Target, a bacterial DinB-like domain-containing protein: MDLKEFFLKQKEAIRGRTRQVTQLIRTEHMNWRPEKDALSVGEMLRHLWHSEEGVRRVALKGDFSYYEKRIPLGLRAVFGTPGPLEEELNQLERVHSETLAAVANFPPELWDEVRVREELGFRRKVAVILLGINEHEIHHRAQLMTYLRILGTPVPEAVARR

Starting binder, an 80-residue minibinder: MKVTLEDFEKFFEKYKGKKFEEFELFEGFISYFILLEFDDYDDDDIDEFIDEFYEKFGPHVIADLDGDAEDNFFFSIFLK

Here is the predicted structure of the unmutated complex.
């Protein structure tokens, strides 16, 4: 399987299980956080799709403007205040679909290109940056499952299986 | 003990042709991704493989398994 096909299939598989986790989220969960400095459930959903959009721009276009404008604002200010649950979930689906389409149309020979921004200490191949989208989703999906368990929402074994 | 890329390759190679047809490894930003291609399997075979993986590597890794509709399994391994 070539790397583009791998990425696209992997992203669909990861998102399938993410949907199983996010369908357990209720509106009353959105403002909950385990501690003062942690992302809330809603902030985590918003972070996922904003981050994917920003990382995709770096990978496919070499466009660091999203990060250059947002890093000075701090973590929570970077992505703003979450909207209603349904709207955050719709953005997750929109950005997911956009990434699949953009990567499907991206020339495979450019996957070895290196994106560099010295001011940010960033130097990575496109391939690694794109796979980082999937790594990031796995990471926060695990945090959301932990949040839901703390909130007393059962996570089915088939969803939690590692 | 420090777990290496070679340890994972040796483990997956042991089961190639027995539990899955092929495996491919990709290095991510902070993890390793292994594609497992099953040809003719049942859920018990996958569960046994996952149990054996965690028995050997569980103290050293955090891992996730994601499947697609074509019975490809994307095994994601983050080193502790």
């Amino acid at each position: 399987m070539d790397l583009k096909e791998f990425f696209l299939k992997q992203k669909e598989a990861i998102r399938g299980r993410t949907r199983q986790v996010t369908q357990l989220i209720r509106t009353e969960h959105m403002n909950w956080r385990p501690e003062k400095d942690a992302l809330s459930v809603g902030e985590m959903l918003r972070h996922l799709w904003h981050s994917e959009e920003g990382v995709r721009r770096v990978a496919l276009k070499g466009d660091f403007s999203y990060y250059e404008k947002r890093i000075p604002l701090g973590l929570r200010a970077v992505f703003g205040t979450p909207g209603p649950l349904e709207e955050e979930l719709n953005q997750l689906e929109r950005v997911h679909s956009e990434t699949l389409a953009a990567v499907a149309n991206f020339p495979p020979e450019l996957w070895d290109e290196v994106r560099v921004r010295e001011e940010l200490g960033f130097r990575r191949k496109v391939a690694v940056i794109l796979l980082g989208i999937n790594e990031h989703e796995i990471h926060h999906r695990a945090q959301l499952m932990t949040y839901l368990r703390i909130l007393g929402t059962p996570v089915p074994e088939a969803v939690a299986r590692r | 003990m420090k777990v290496t890329l070679e340890d994972f390759e040796k483990f997956f190679e042991k089961y190639k042709g027995k539990k899955f047809e092929e495996f491919e490894l990709f290095e991510g930003f902070i993890s390793y991704f292994i594609l497992l291609e099953f040809d003719d399997y049942d859920d018990d075979d996958i569960d046994e493989f996952i149990d054996e993986f965690y028995e050997k590597f569980g103290p050293h890794v955090i891992a996730d398994l994601d499947g697609d509709a074509e019975d490809n399994f994307f095994f994601s391994i983050f080193l502790k």

The site is built mainly from two helical stretches of the target. One presents L3, F6, K9, Q10, A13, I14 and R17, and the other V128, L131, N134, E135, I138 and R141. Target R124 sits on a strand, while M1, R161 and R162 lie in loops at the ends of the chain. The surface thus mixes hydrophobic patches with mostly positive charges.

The starting binder meets it with four strands, their connecting loops and part of its second helix. Binder residues discussed here lie between positions 24 and 78, and the target's all fall outside that range. Each candidate is made from the running best and compared with it. All structures, and all verdicts on whether a replacement helps, hurts or leaves binding alone, come from computation and not from measurement.

## Candidate 1

With I50S, Y54H and F74L together, predicted affinity falls. In the starting binder, F74 on strand 4 lies against target F6, K9, Q10 and A13. On helix 2, Y54 rests against target R162 and I50 grazes it. The candidate has no reliable modelled pose, so its new contacts are unknown. Each new side chain is smaller than the old one, which may reduce the surface buried, but no single replacement can be blamed.

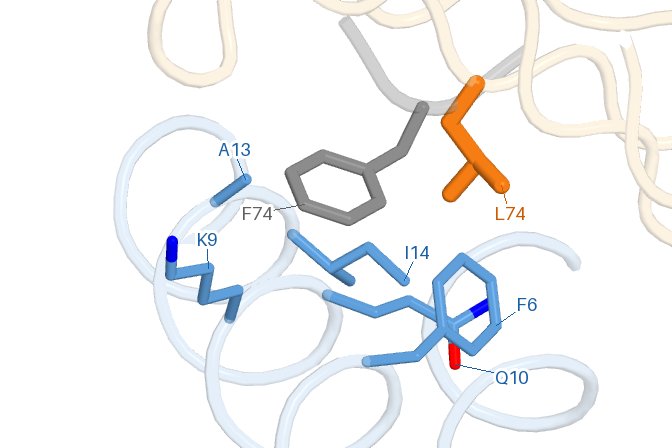
F74L beside target F6, K9, Q10, A13 and I14, with the old side chain in gray, the new one in orange and target residues in blue. Throughout, dashed lines are the polar contacts of just the one model drawn; a bond that most other predictions lack is treated as absent in the text.

## Candidate 2

G67S is computed to be favorable, and it becomes part of the running best. Position 67, on strand 3, makes only glancing contact with target A13 as either glycine or serine, and elsewhere binder Y54 loses its packing against R162. The contacts do not explain the gain. One possibility is that serine, being less flexible than glycine, steadies the strand.

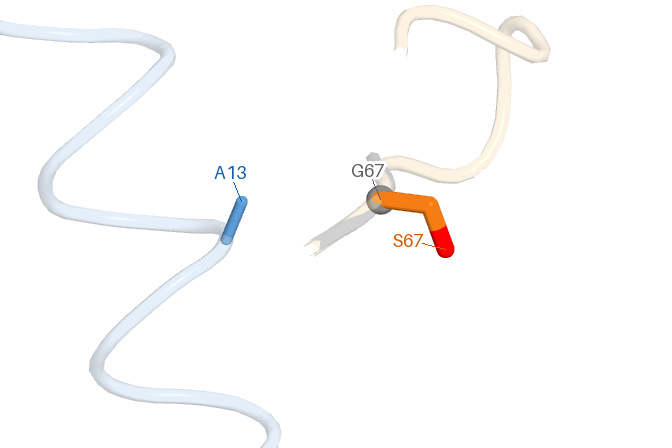
G67S next to target A13.

## Candidate 3

The predicted effect of E70K is negative. Binder E70, in a loop, forms a salt bridge with target K9, whereas K70 finds no lasting partner on the target. The charge reversal removes an attraction and puts a lysine near another lysine, which probably accounts for the loss.

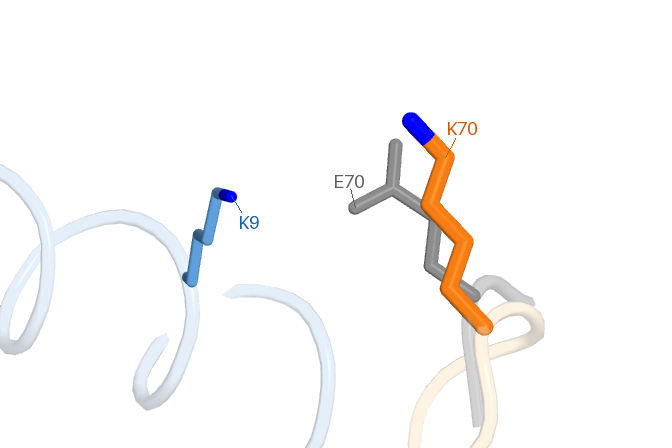
E70K and target K9.

## Candidate 4

Pairing L35F with D66N lowers predicted affinity. L35, on strand 2, sits against target M1 and F6. D66, on strand 3, packs against A13 and I14 and forms salt bridges with R17 and R141. The candidate cannot be placed on the target with confidence. Asparagine keeps roughly the shape of aspartate but lacks the charge that suits those arginines, and phenylalanine may crowd the space that leucine fills. Either could be responsible.

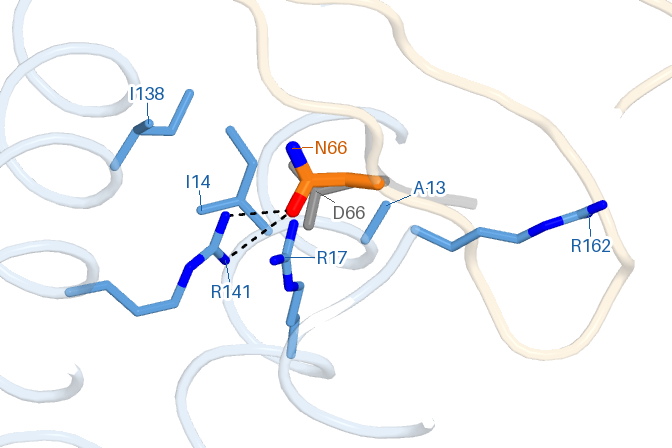
D66N among target A13, I14, R17, I138, R141 and R162.

## Candidate 5

For E27Q with D66T, predicted affinity falls sharply. E27, on strand 1, only brushes target L131, while D66 is paired with R17 and R141. No dependable pose emerges for the new side chains. Both replacements remove a negative charge, and the old contacts make position 66 the likelier cause, though this pair does not isolate it.

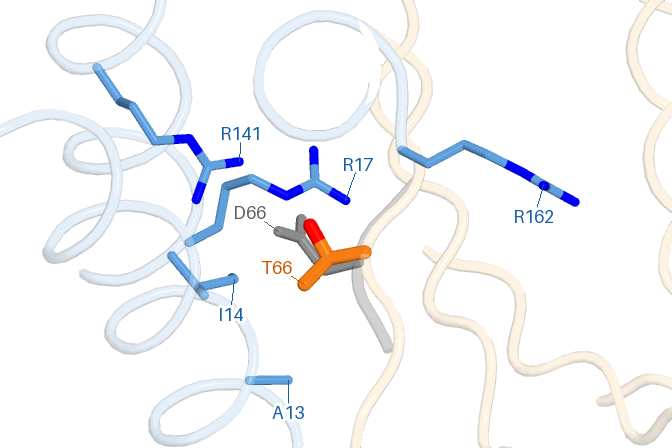
D66T with target A13, I14, R17, R141 and R162.

## Candidate 6

The combination of F26Y, F33V and F74H is computed to be strongly unfavorable. The original phenylalanines gather around target F6. F26 on strand 1 also touches L3, F33 on strand 2 reaches Q10, L131 and E135, and F74 covers K9, Q10 and A13. The candidate's binding mode is uncertain. Shrinking one side chain and making the others more polar plausibly breaks up this hydrophobic cluster, but their separate contributions are unknown.

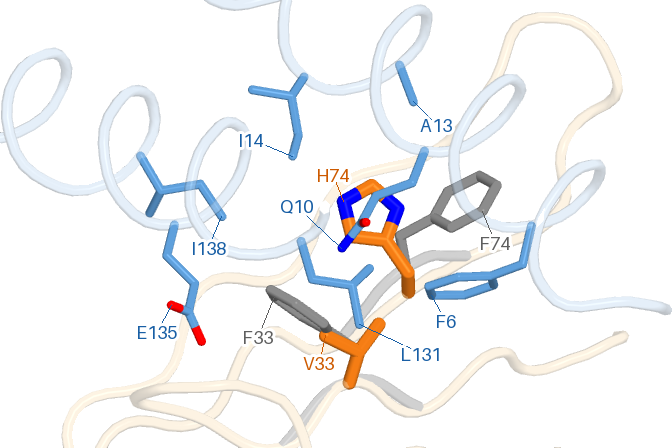
F74H and F33V, laid onto the earlier design's pose, near target F6, Q10, A13, I14, L131 and E135.

## Candidate 7

F29L and F74L together bring a large drop in predicted affinity. Binder F29, in the loop after strand 1, lies against target R124 and V128, and its backbone hydrogen-bonds to E135. F74 belongs to the cluster around F6. Again there is no trustworthy pose to inspect. Leucine is hydrophobic but lacks a broad, flat ring. F74L also appears in candidate 1, which casts suspicion on it, although both times it has company.

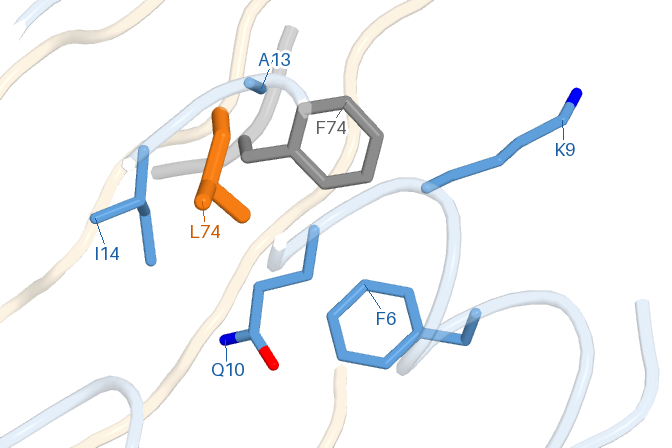
F74L facing target F6, K9, Q10, A13 and I14.

## Candidate 8

When F26V, F33N and A63Y are combined, the predicted effect is negative. V26 still touches target L3 and F6. N33 stays against F6 and hydrogen-bonds to Q10, but gives up the contacts that F33 makes with L131 and E135. Binder S31 also loses its backbone hydrogen bond to E135. On strand 3, Y63 reaches R162, where alanine has no stable contact. The new interactions apparently fail to make up for the reduced contact with the target helix bearing L131 and E135.

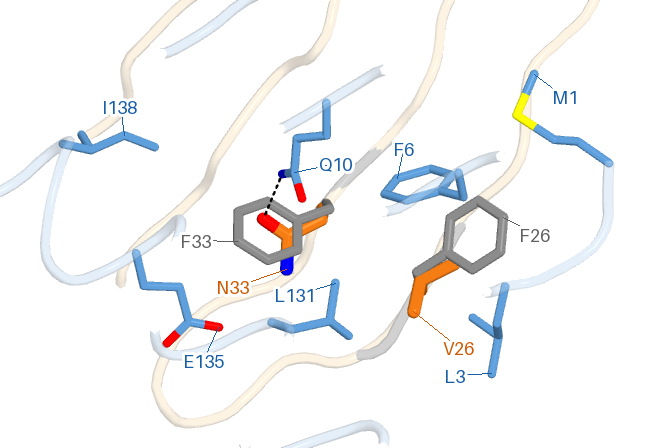
F33N and F26V with target M1, L3, F6, Q10, L131 and E135.

## Candidate 9

I50W, S67I and F78I are computed to be unfavorable as a set. W50 only skims target R161 and R162, despite its size, and I67 remains at the margin of A13. On strand 4, I78 packs against E135 and I138 just as F78 does. Binder E24 loses its packing against M1. These small shifts offer no clear explanation, though the extra hydrophobic bulk at 50 and 67 finds little target surface to cover.

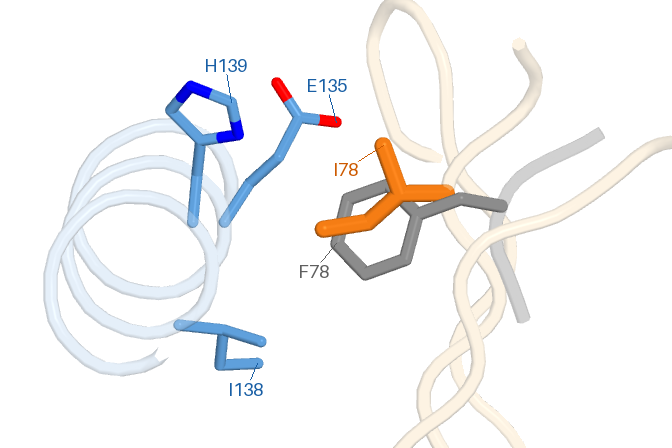
F78I near target E135, I138 and H139.

## Candidate 10

I30F leaves predicted affinity essentially unchanged, and it is not kept. This loop position hydrogen-bonds to target E135 through its backbone, before and after the replacement. Because that bond does not involve the side chain, it makes sense that one large hydrophobic residue can stand in for another.

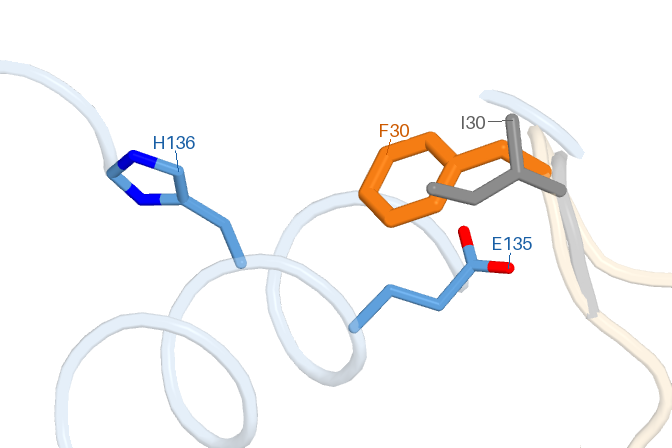
I30F beside target E135 and H136.

## Candidate 11

On its own, D66S has a strongly negative predicted effect. The aspartate packs against target A13 and I14 while pairing with R17 and R141, and with serine no convincing pose is found. This result isolates position 66. A short, neutral hydroxyl can make hydrogen bonds but cannot balance the charge of the arginines, so the lost carboxylate is the probable cause. That reading also fits the candidates carrying asparagine and threonine here.

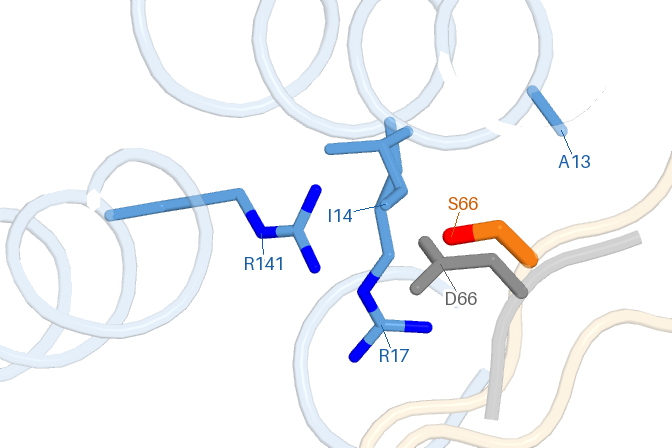
D66S with target A13, I14, R17 and R141.

## Candidate 12

The predicted effect of E70D is about neutral, so the running best keeps E70. Aspartate preserves the salt bridge with target K9 despite being one carbon shorter. Set beside E70K, this suggests that the sign of the charge matters more than the exact reach of the side chain, perhaps because both a loop and a lysine can adjust.

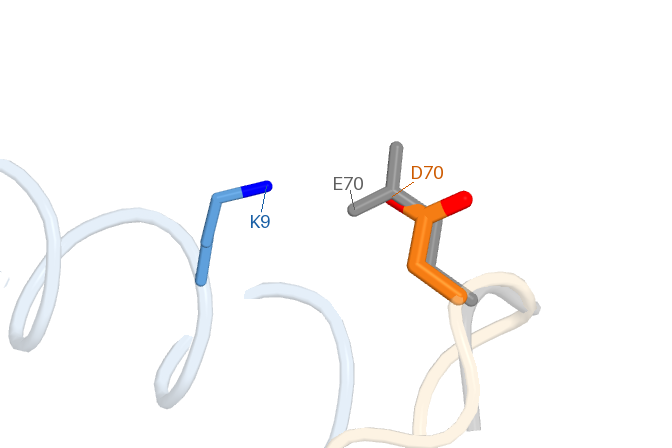
E70D and target K9.

## Candidate 13

Predicted affinity falls steeply with D66W. The aspartate's salt bridges with target R17 and R141 cannot form with tryptophan, and the candidate's position on the target is unresolved. An aromatic ring can stack against arginine or cover residues like A13 and I14, but it appears to be no substitute here. Since small serine and large tryptophan fare similarly, the missing charge is a better common explanation than size.

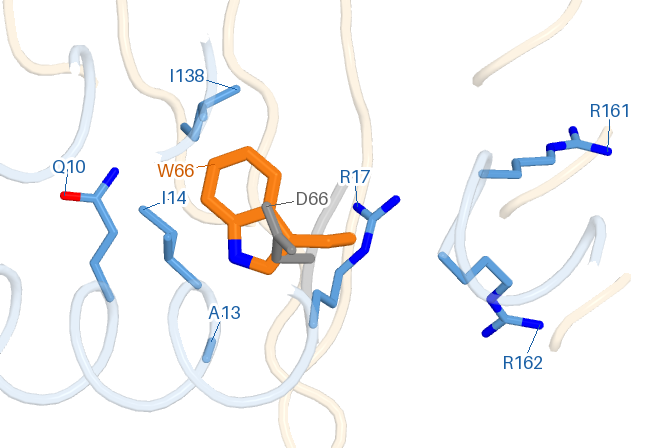
D66W surrounded by target Q10, A13, I14, R17, I138, R161 and R162.

## Candidate 14

With G28A, F29E and I30F, predicted affinity rises substantially, and all three replacements enter the running best. They are consecutive residues in the loop after strand 1. Where G28 only grazes the target, A28 packs against L131 and E135. E29 keeps the packing of F29 against R124 and V128 and adds a salt bridge with R124, although the backbone hydrogen bond from this position to E135 is lost. F30 retains its own backbone bond to E135 and now packs against that residue too. Elsewhere, binder F33 gains contact with N134 and E24 stops packing against M1.

Glutamate seems well suited to position 29, since its methylene groups can lie along the target while its tip pairs with arginine. I30F alone is about neutral in candidate 10, so the gain probably needs one or both of the other replacements, whose shares cannot be separated.

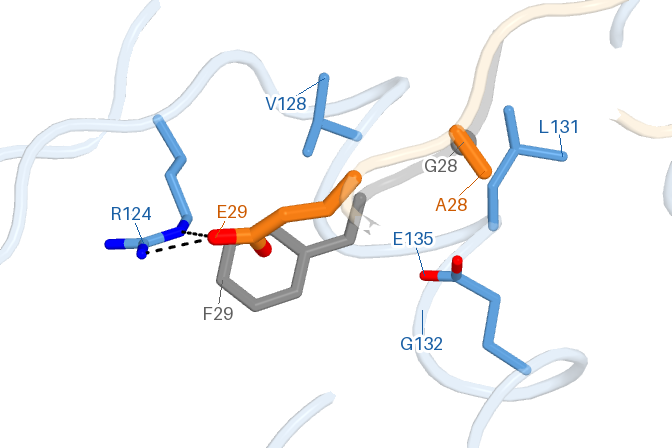
F29E and G28A with target R124, V128, L131, G132 and E135.

## Candidate 15

E24I, E27A and D66I together are computed to be highly unfavorable. On strand 1, I24 packs against target M1 in place of the hydrogen bond from E24 to the M1 backbone, and A27 stays at the fringe of L131. I66 keeps contact with A13 and I14 and leans against R17, but the salt bridges with R17 and R141 are gone. Packing without charge appears insufficient at 66, consistent with the other replacements there, though the changes at 24 and 27 may add to the loss.

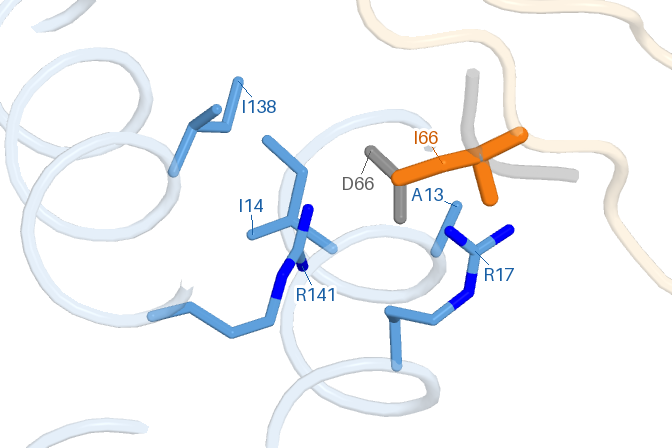
D66I among target A13, I14, R17, I138 and R141.

## Candidate 16

Introducing F26A, F30D and F33Y lowers predicted affinity by a wide margin. In the running best, F26 covers target L3 and F6, F30 sits against E135, and F33 spans F6, Q10, L131, N134 and E135. The candidate yields no reliable pose, so any explanation is tentative. Alanine removes most of a hydrophobic contact, aspartate brings a negative charge close to E135, and tyrosine adds a hydroxyl in a tightly surrounded spot.

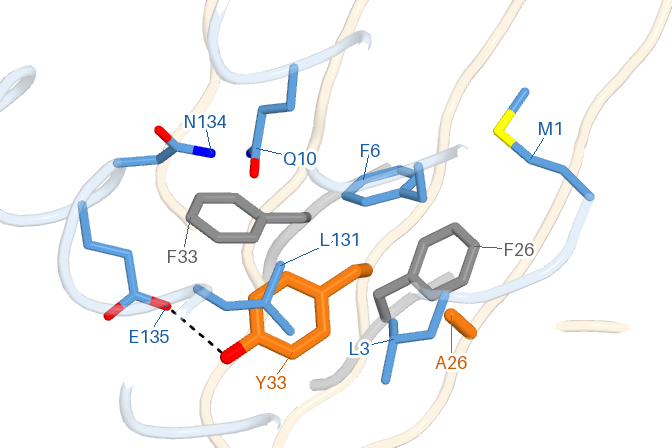
F33Y and F26A near target M1, L3, F6, Q10, L131, N134 and E135.

## Candidate 17

For E24D with F78W, the predicted effect is positive, and both replacements are carried forward. D24 maintains the hydrogen bond to the backbone of target M1. W78 packs against E135 but not against I138, which F78 also touches. Binder A28 loses its packing against L131 and E135. These contacts do not account for the improvement, and it cannot be assigned to either replacement.

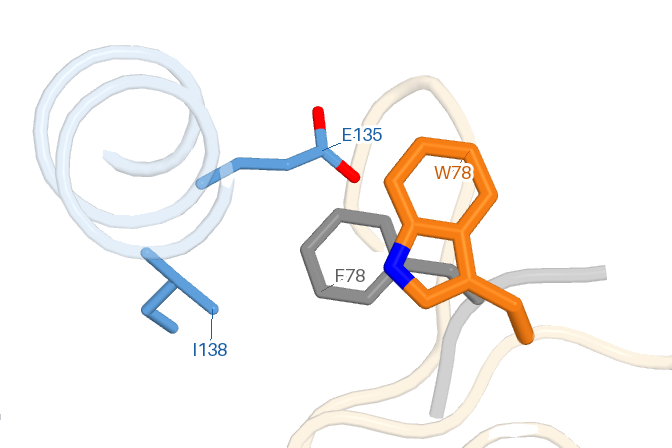
F78W beside target E135 and I138.

## Candidate 18

Predicted affinity falls with I46V, so it is not adopted. Position 46, on helix 2, has no persistent contact with the target as either residue, and the only gain is that binder L65 now touches R162. The interface does not explain the decline. Removing a methyl group might loosen the binder's own packing.

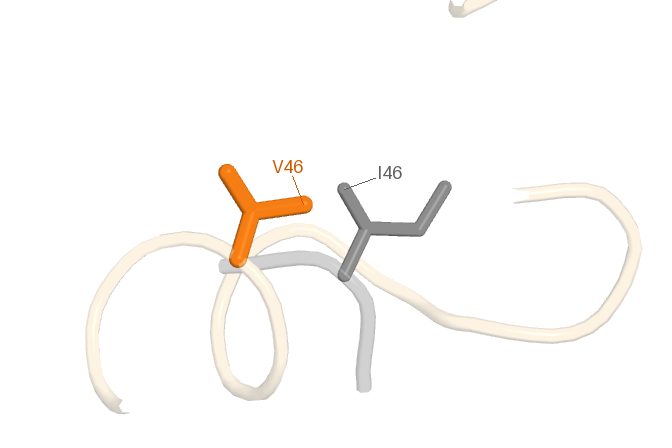
I46V, with no target residue close enough to be drawn.

## The resulting design

Candidate 17 is the best design overall. It carries E24D, G28A, F29E, I30F, G67S and F78W, has a confidently modelled interface, and is predicted to bind far better than the starting binder.

Final sequence: MKVTLEDFEKFFEKYKGKKFEEFDLFEAEFSYFILLEFDDYDDDDIDEFIDEFYEKFGPHVIADLDSDAEDNFFFSIWLK

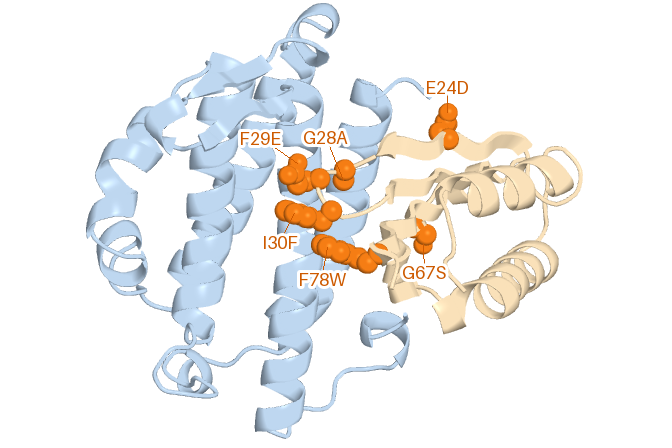
The whole final complex, with the target in pale blue, the binder in pale orange and the side chains that differ from the start as orange spheres.

## What this target wants

The predictions favor acidic side chains opposite the target's basic residues. The clearest case is aspartate at binder position 66, which pairs with R17 and R141 alongside D64. Position 70 accepts either glutamate or aspartate opposite K9. E29, opposite R124, belongs to the loop change with the largest computed gain, together with A28 and F30.

Around target F6, the predictions favor keeping F26, F33 and F74, with L35 beside them. Every candidate that alters this hydrophobic cluster has lower predicted affinity, although each carries several replacements. Target E135 is held by the backbone of binder positions 30 and 31 and the hydroxyl of S31, with F30, F33 and W78 packed around it. Serine is preferred to glycine at 67, and D24 with W78 is favored as a pair, for reasons the contacts leave open.

The computed results argue against a neutral residue at 66, whatever its size, against a positive charge at 70, and against smaller or more polar residues in the cluster around F6. They also favor retaining I46 over valine, even though it makes no steady contact with the target.